Q: What chemical problem does this site pose for a binder?

A: It mixes charged and greasy groups. The target, a DUF1330 domain-containing protein from Xanthomonadaceae, presents a helix and a neighbouring strand where acids and bases lie among hydrophobic side chains. A binder has to cover the latter without stranding the former away from water. All structures and outcomes here are computed, and none has been tested experimentally.

Q: The target sequence is: MSAYLIGNVEIHDEHTIDEYRRRALPLVEKFGGKAIVIDATPVYFEGNWIPRNMILLEFPSLSAIRSLLSSPEYAPLAAMRQSSAHTDLVAFGAD

The starting nanobody is: QVQLQESGGGLVQAGGSLRLSCAASEHTSKIVALGWFRQAPGKEREFVAAISAYGDNTYYADSVKGRFTISRDNAKRTQYLQMSSLKPEDTAVYYCAAARLWLGLDSAGSWDYWGQGTQVTVSS

Predicted starting complex, target first:
Amino acid sequence: MSAYLIGNVEIHDEHTIDEYRRRALPLVEKFGGKAIVIDATPVYFEGNWIPRNMILLEFPSLSAIRSLLSSPEYAPLAAMRQSSAHTDLVAFGAD
Amino acid sequence: QVQLQESGGGLVQAGGSLRLSCAASEHTSKIVALGWFRQAPGKEREFVAAISAYGDNTYYADSVKGRFTISRDNAKRTQYLQMSSLKPEDTAVYYCAAARLWLGLDSAGSWDYWGQGTQVTVSS
């Protein structure tokens, strides 16, 4: 029914990541997405993966996620995020 | 740390309109939802409306759908509730709220920050 974009964000420039969020979140909504949470500190139960600051975005489809991430509008924002944080992004859900 | 302050309440005749405002004290990049609740005498606080902090996704209680409109102006750090076709049943203290999580929005427990409330009284 839906698709989800999950991120682990390891921030090293707080000021720049705040500006990124201000610009990127409206664009997420333009592509049909919705921010469920953008600054979650995880609780660890098991395994070796130690995510730091997590995001969860909901989209109508994986295609919508691909459209956002490949869009010309997002490209400078991706650069801003990548300069301010290490990020791991994955998605799952309906096409 | 975020402080919310409502304004615009008052007395209005049934069928009338009123616009509530809610100002936030500071930038809140971690907030994902803005919203309104209300509490009538002797009743629990009930959900009225919510809007995305960054976009146009809105959600309304069935009792106000079609009559109330939630909006925001992020440059002014302000959200609004436009109330139309008011009924005596809409009489309540109205609270603005903000949340870091877009889940369970119809539950007051899911909201992290609250204003102090503004009275709306709808006369017959």

Numbering runs sequentially along each chain, and edits are always in the binder. What does R100G in CDR3 do?

A: It is predicted to diminish binding. R100 only grazes the target's I36 and V37, yet with glycine there is no reliable pose. Those contacts explain little, though glycine may loosen the loop.

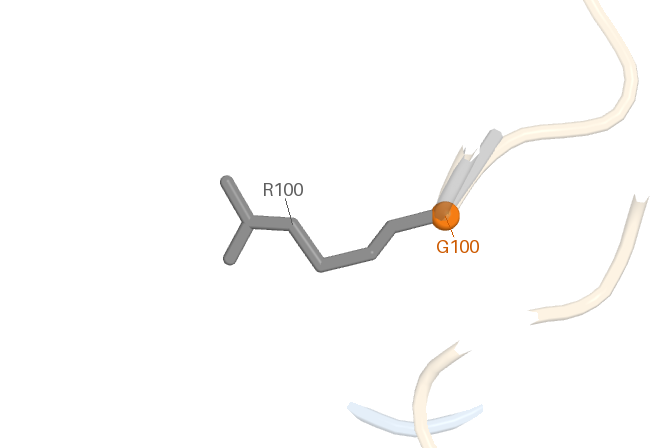
R100G laid onto the earlier pose, with the old side chain gray and the new orange; target residues, blue in close-ups, are too distant to appear. Dashes in these pictures mark polar contacts in a single prediction; the description keeps to bonds found in a majority of the models.

Q: How about S52G in CDR2 with L101N in CDR3?

A: Predicted binding is greatly diminished, and the placement becomes uncertain. In the reference, the best design so far, S52 hydrogen-bonds to the target's E29 and L101 rests against its I36 and V37. The mutant removes a hydroxyl and makes a greasy side chain polar; either could be responsible.

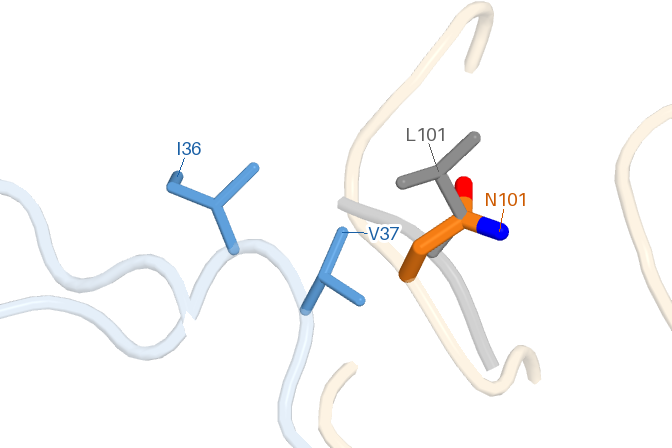
L101N beside target I36 and V37.

Q: And G55T in CDR2?

A: This is predicted to diminish binding sharply, leaving no dependable pose. G55 just brushes the target's E29. The loop may need glycine's backbone freedom or its lack of bulk.

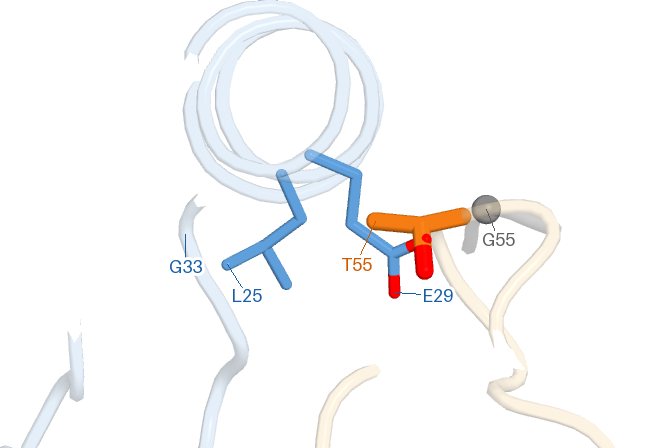
G55T laid onto the earlier pose, near target L25, E29 and G33.

Q: What about Y54F, next door?

A: Predicted binding is essentially unchanged. Both rings lie against L25 and P26 on the target's helix, so the hydroxyl seems dispensable here. The reference keeps tyrosine.

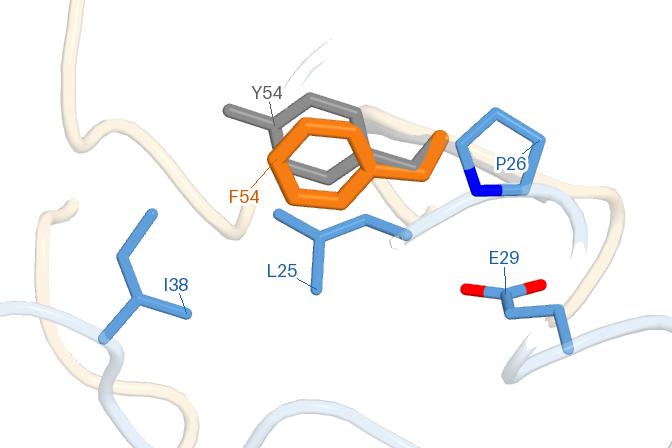
Y54F with target L25, P26, E29 and I38.

Q: What happens with N57S in CDR2?

A: The prediction hardly moves. N57 skims the target's E29, G33 and K34, while serine hydrogen-bonds to E29 through both backbone and side chain. The new bonds may merely replace bonds to water, and the edit is not kept.

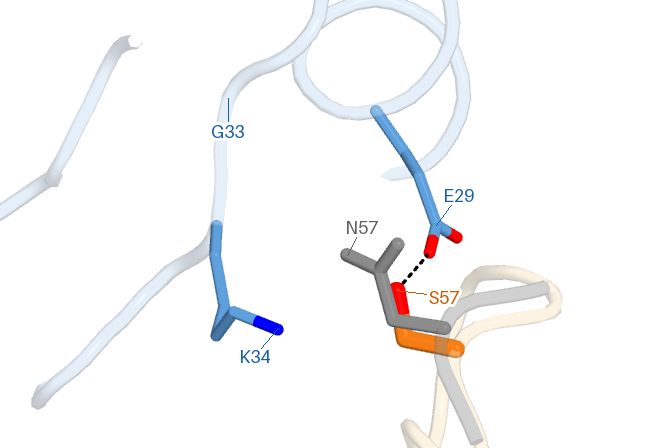
N57S with target E29, G33 and K34.

Q: And S29N in CDR1?

A: It is predicted to leave binding about level. Asparagine preserves serine's hydrogen bond to the target's D18, suggesting that either small polar group serves. Serine stays.

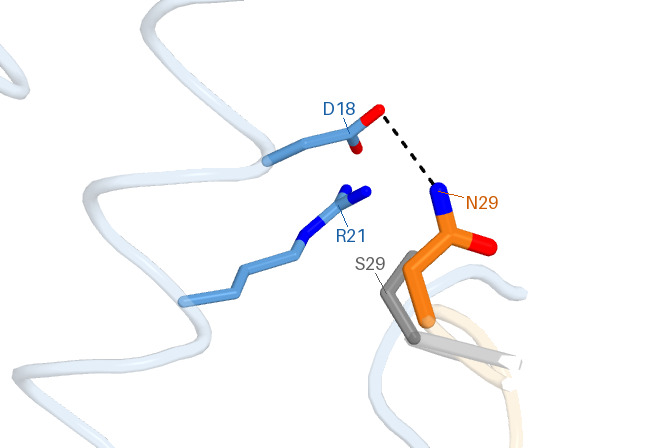
S29N with target D18 and R21.

Q: What of Y54G together with N57K?

A: The pair is predicted to diminish binding severely, and no convincing complex emerges. Glycine removes the ring that covers the target's L25 and P26, while lysine brings a positive charge near its K34. Both are plausible costs, but this mutant cannot separate them.

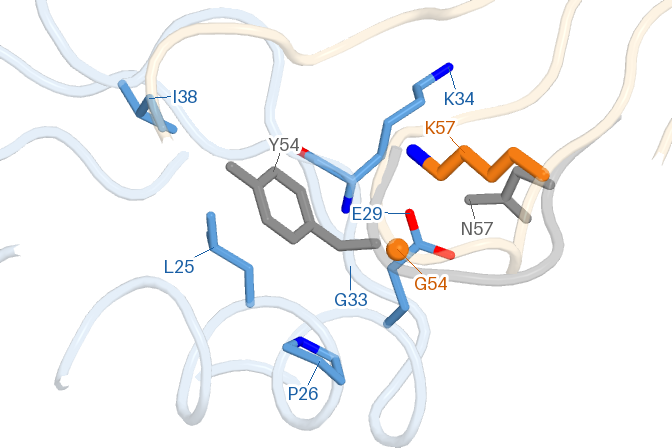
Y54G and N57K laid onto the earlier pose, with target residues including L25, P26 and K34.

Q: And N57H alone?

A: Histidine, too, greatly diminishes predicted binding. No trustworthy pose remains, and asparagine's faint contacts with the target's E29, G33 and K34 do not explain so large a loss.

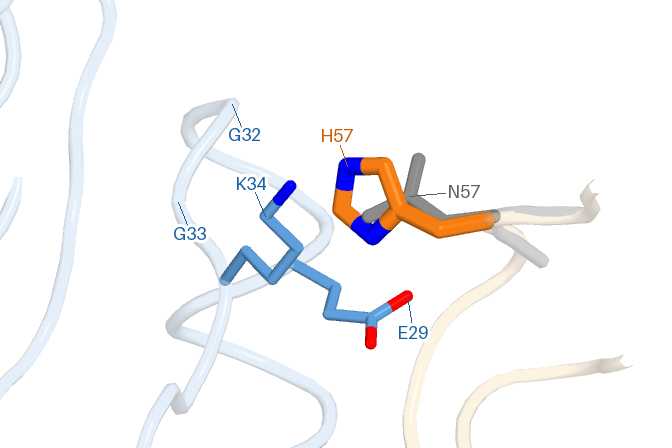
N57H laid onto the earlier pose, near target E29, G32, G33 and K34.

Q: How does K30T in CDR1 fare?

A: It is predicted to boost binding and becomes the reference. Threonine gives up lysine's salt bridge to the target's D39 but still touches that residue, and the binder's S29 now nestles against target D18. An exposed salt bridge can be worth little, and a shorter side chain may let the loop sit closer.

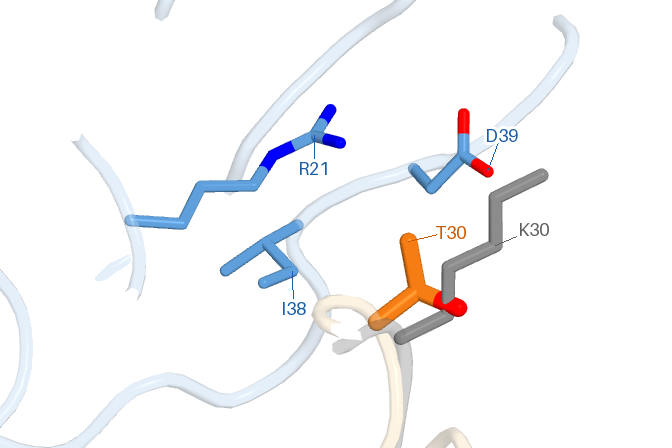
K30T with target R21, I38 and D39.

Q: What does A53P in CDR2 do?

A: Predicted binding stays much the same. Alanine has no lasting target contact, whereas proline reaches L25. The binder's V32 gains contact with target A35, and its Y54 and D56 engage E29 more, but Y54 loses both its packing and its hydrogen bond with A35. These shifts may cancel, and the edit is set aside.

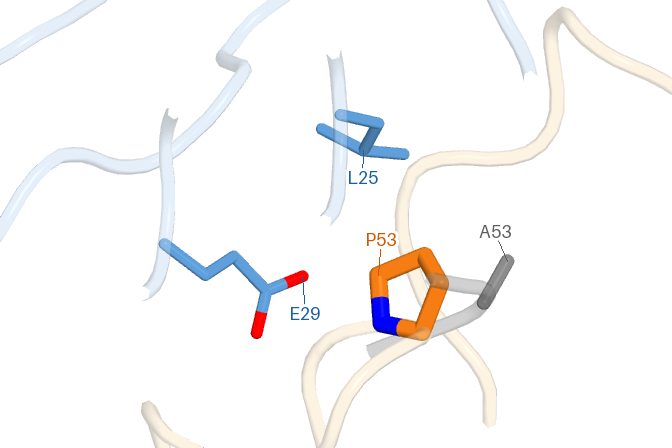
A53P with target L25 and E29.

Q: And S29I?

A: A steep drop in binding is predicted, with no settled pose. In this reference, S29 hydrogen-bonds to the target's D18 and R21. Isoleucine cannot, and since asparagine was tolerated, the position probably needs polarity.

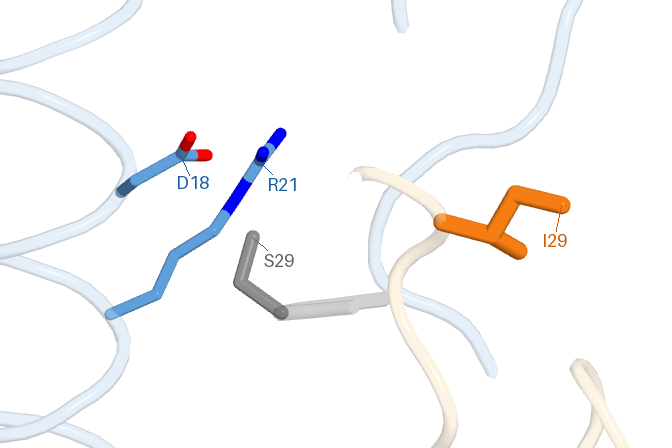
S29I laid onto the earlier pose, near target D18 and R21.

Q: What about Y54L?

A: Leucine is predicted to diminish binding heavily, and its pose is uncertain. Y54 here touches the target's L25, E29 and A35 and hydrogen-bonds to the A35 backbone. As phenylalanine was tolerated earlier, the flat aromatic ring seems to matter more than greasiness alone.

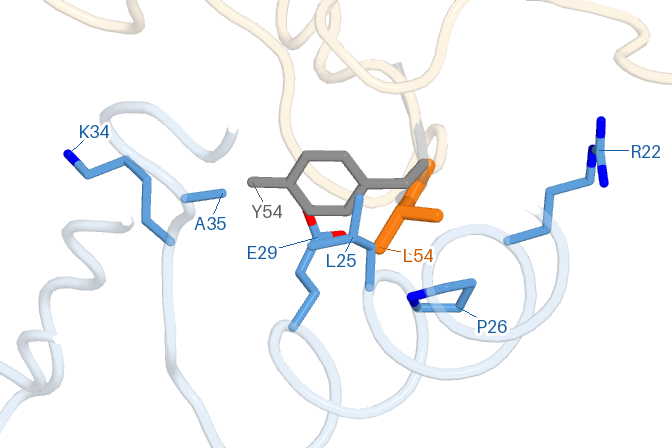
Y54L laid onto the earlier pose, with target residues including L25, P26, E29 and A35.

Q: What comes of D56A in CDR2?

A: This edit boosts predicted binding and joins K30T in the reference. The backbone hydrogen bond to the target's E29 survives, although the binder's H27 loses contact with target R22. The likely benefit is removing a negative charge beside a glutamate.

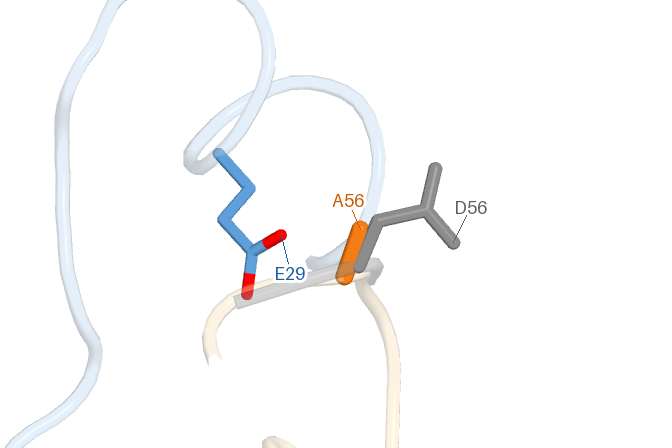
D56A beside target E29.

Q: And T30W with W102Y in CDR3?

A: Together they are predicted to diminish binding. W30 adds the target's I38 to threonine's contact with D39. Y102 retains tryptophan's contacts with K34 and I36, including the backbone-to-backbone hydrogen bond to I36. Elsewhere, the binder's V32 gains target I38 while its L101 loses V37. Neither edit can be singled out.

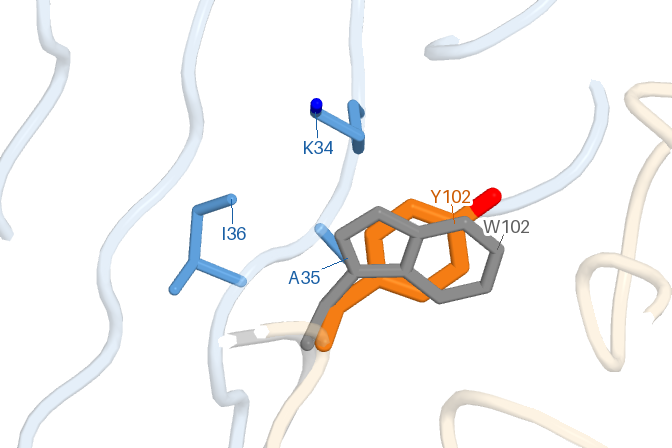
W102Y with target K34, A35 and I36.

Q: What does A53P do on the present reference?

A: This time it is predicted to boost binding, and it is carried forward. Proline again reaches the target's L25, which alanine does not. The binder's H27 regains target R22 and its V32 meets A35 and I38, though its S29 loses the bond to R21. Proline may stiffen CDR2 in a shape that pays off once D56 is gone.

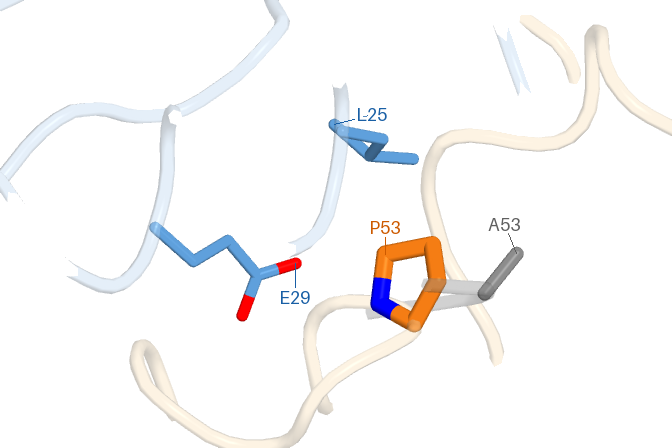
A53P with target L25 and E29.

Q: How about G55S?

A: Binding is predicted to diminish greatly. The G55 backbone now hydrogen-bonds to the target's E29, whereas serine merely leans against it. The binder also loses the S52 bond to E29, the P53 contact with L25 and the H27 contact with R22. With threonine also faring badly, this turn appears to need glycine.

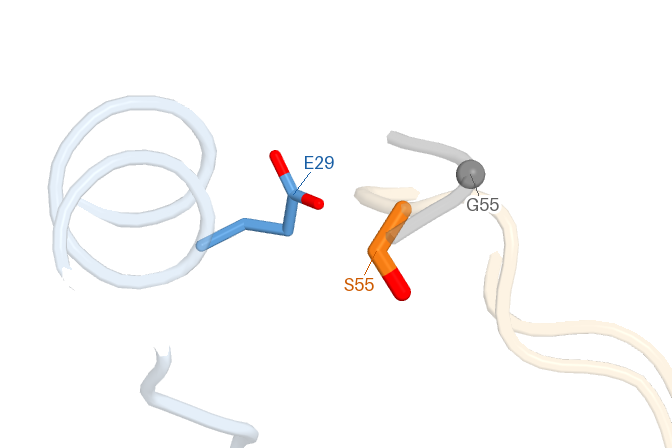
G55S beside target E29.

Q: And P53K with Y54F?

A: This mutant has greatly diminished predicted binding. K53 still touches the target's L25, and F54 keeps tyrosine's contacts with L25, P26 and E29. The binder's T30 gains target R21, but its H27 loses R22 and its N57 loses a bond to the G33 backbone. Y54F was neutral earlier, which casts suspicion on P53K, but the background has changed since.

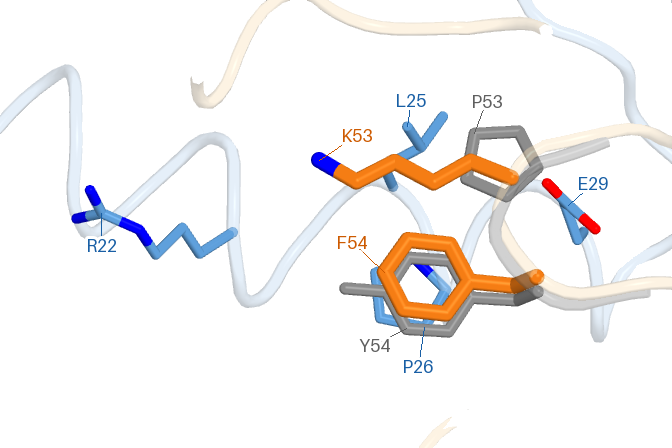
P53K and Y54F with target R22, L25, P26 and E29.

Q: What about N57F with L101A?

A: The combination is predicted to boost binding, and both edits enter the reference. N57 hydrogen-bonds to the target's G33 backbone and touches K34; phenylalanine trades that bond for ring contact with both. A101 only grazes I36 and V37, which leucine covered. The ring may suit the nonpolar stem of K34, but neither edit is tested alone.

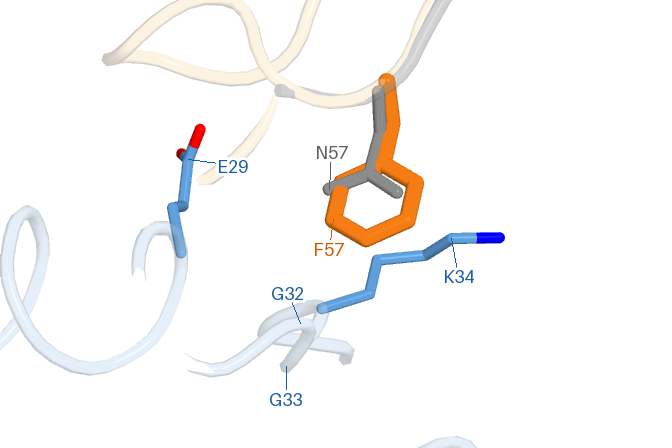
N57F with target E29, G32, G33 and K34.

Q: And A56D?

A: Restoring aspartate is predicted to diminish binding drastically, with no credible pose, so alanine stays. A56 fits against the target's E29 and hydrogen-bonds to it through the backbone. Repulsion between the two acids would explain both this loss and the earlier gain from D56A.

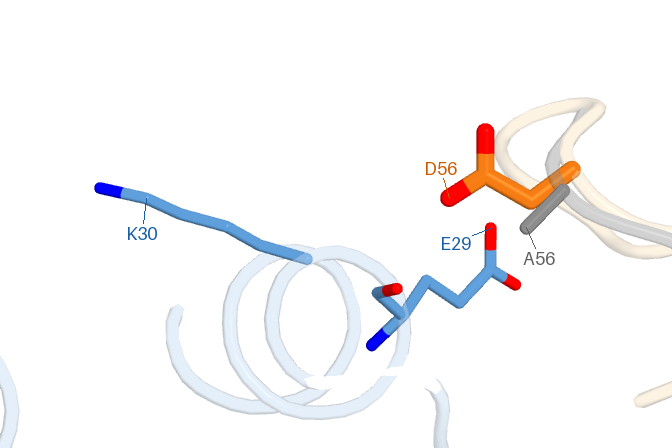
A56D with target E29 and K30.

Q: Which design comes out best overall?

A: The one carrying K30T, A53P, D56A, N57F and L101A. It has a confidently modelled interface and is predicted to bind far better than the start.

Its sequence is: QVQLQESGGGLVQAGGSLRLSCAASEHTSTIVALGWFRQAPGKEREFVAAISPYGAFTYYADSVKGRFTISRDNAKRTQYLQMSSLKPEDTAVYYCAAARAWLGLDSAGSWDYWGQGTQVTVSS

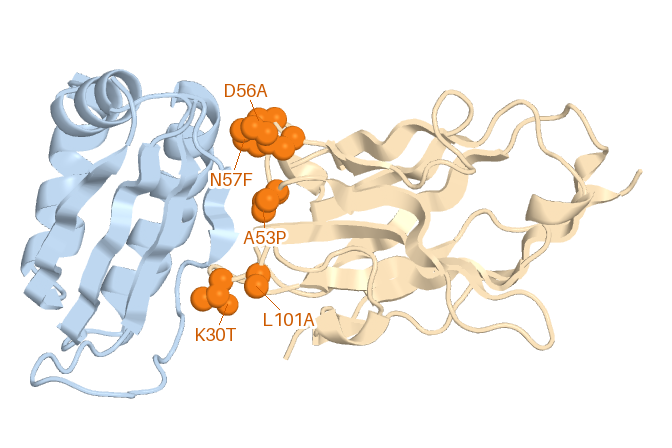
The final complex, with the target pale blue, the binder pale orange and side chains that differ from the start as orange spheres.

Q: What does this target want from a binder?

A: The predictions favor a CDR2 that surrounds the target's E29 with hydrogen bonds, from S52 and the backbone of residues 54 to 56, with glycine at 55 and a small, uncharged residue at 56. They favor P53 and an aromatic ring at 54 over the target's L25 and P26. F57 against target G33 and K34 is favored in company with A101.

In CDR1, they favor a small polar residue at 29 for the target's D18, and threonine over lysine at 30, beside its R21, I38 and D39. In the modelled CDR3, W102 pairs backbones with the target's I36, L103 lies against that same residue, and R100 forms a salt bridge with D39.

The predictions argue against an acid at binder position 56, serine or threonine at 55, leucine at 54, isoleucine at 29, histidine at 57 and glycine at 100.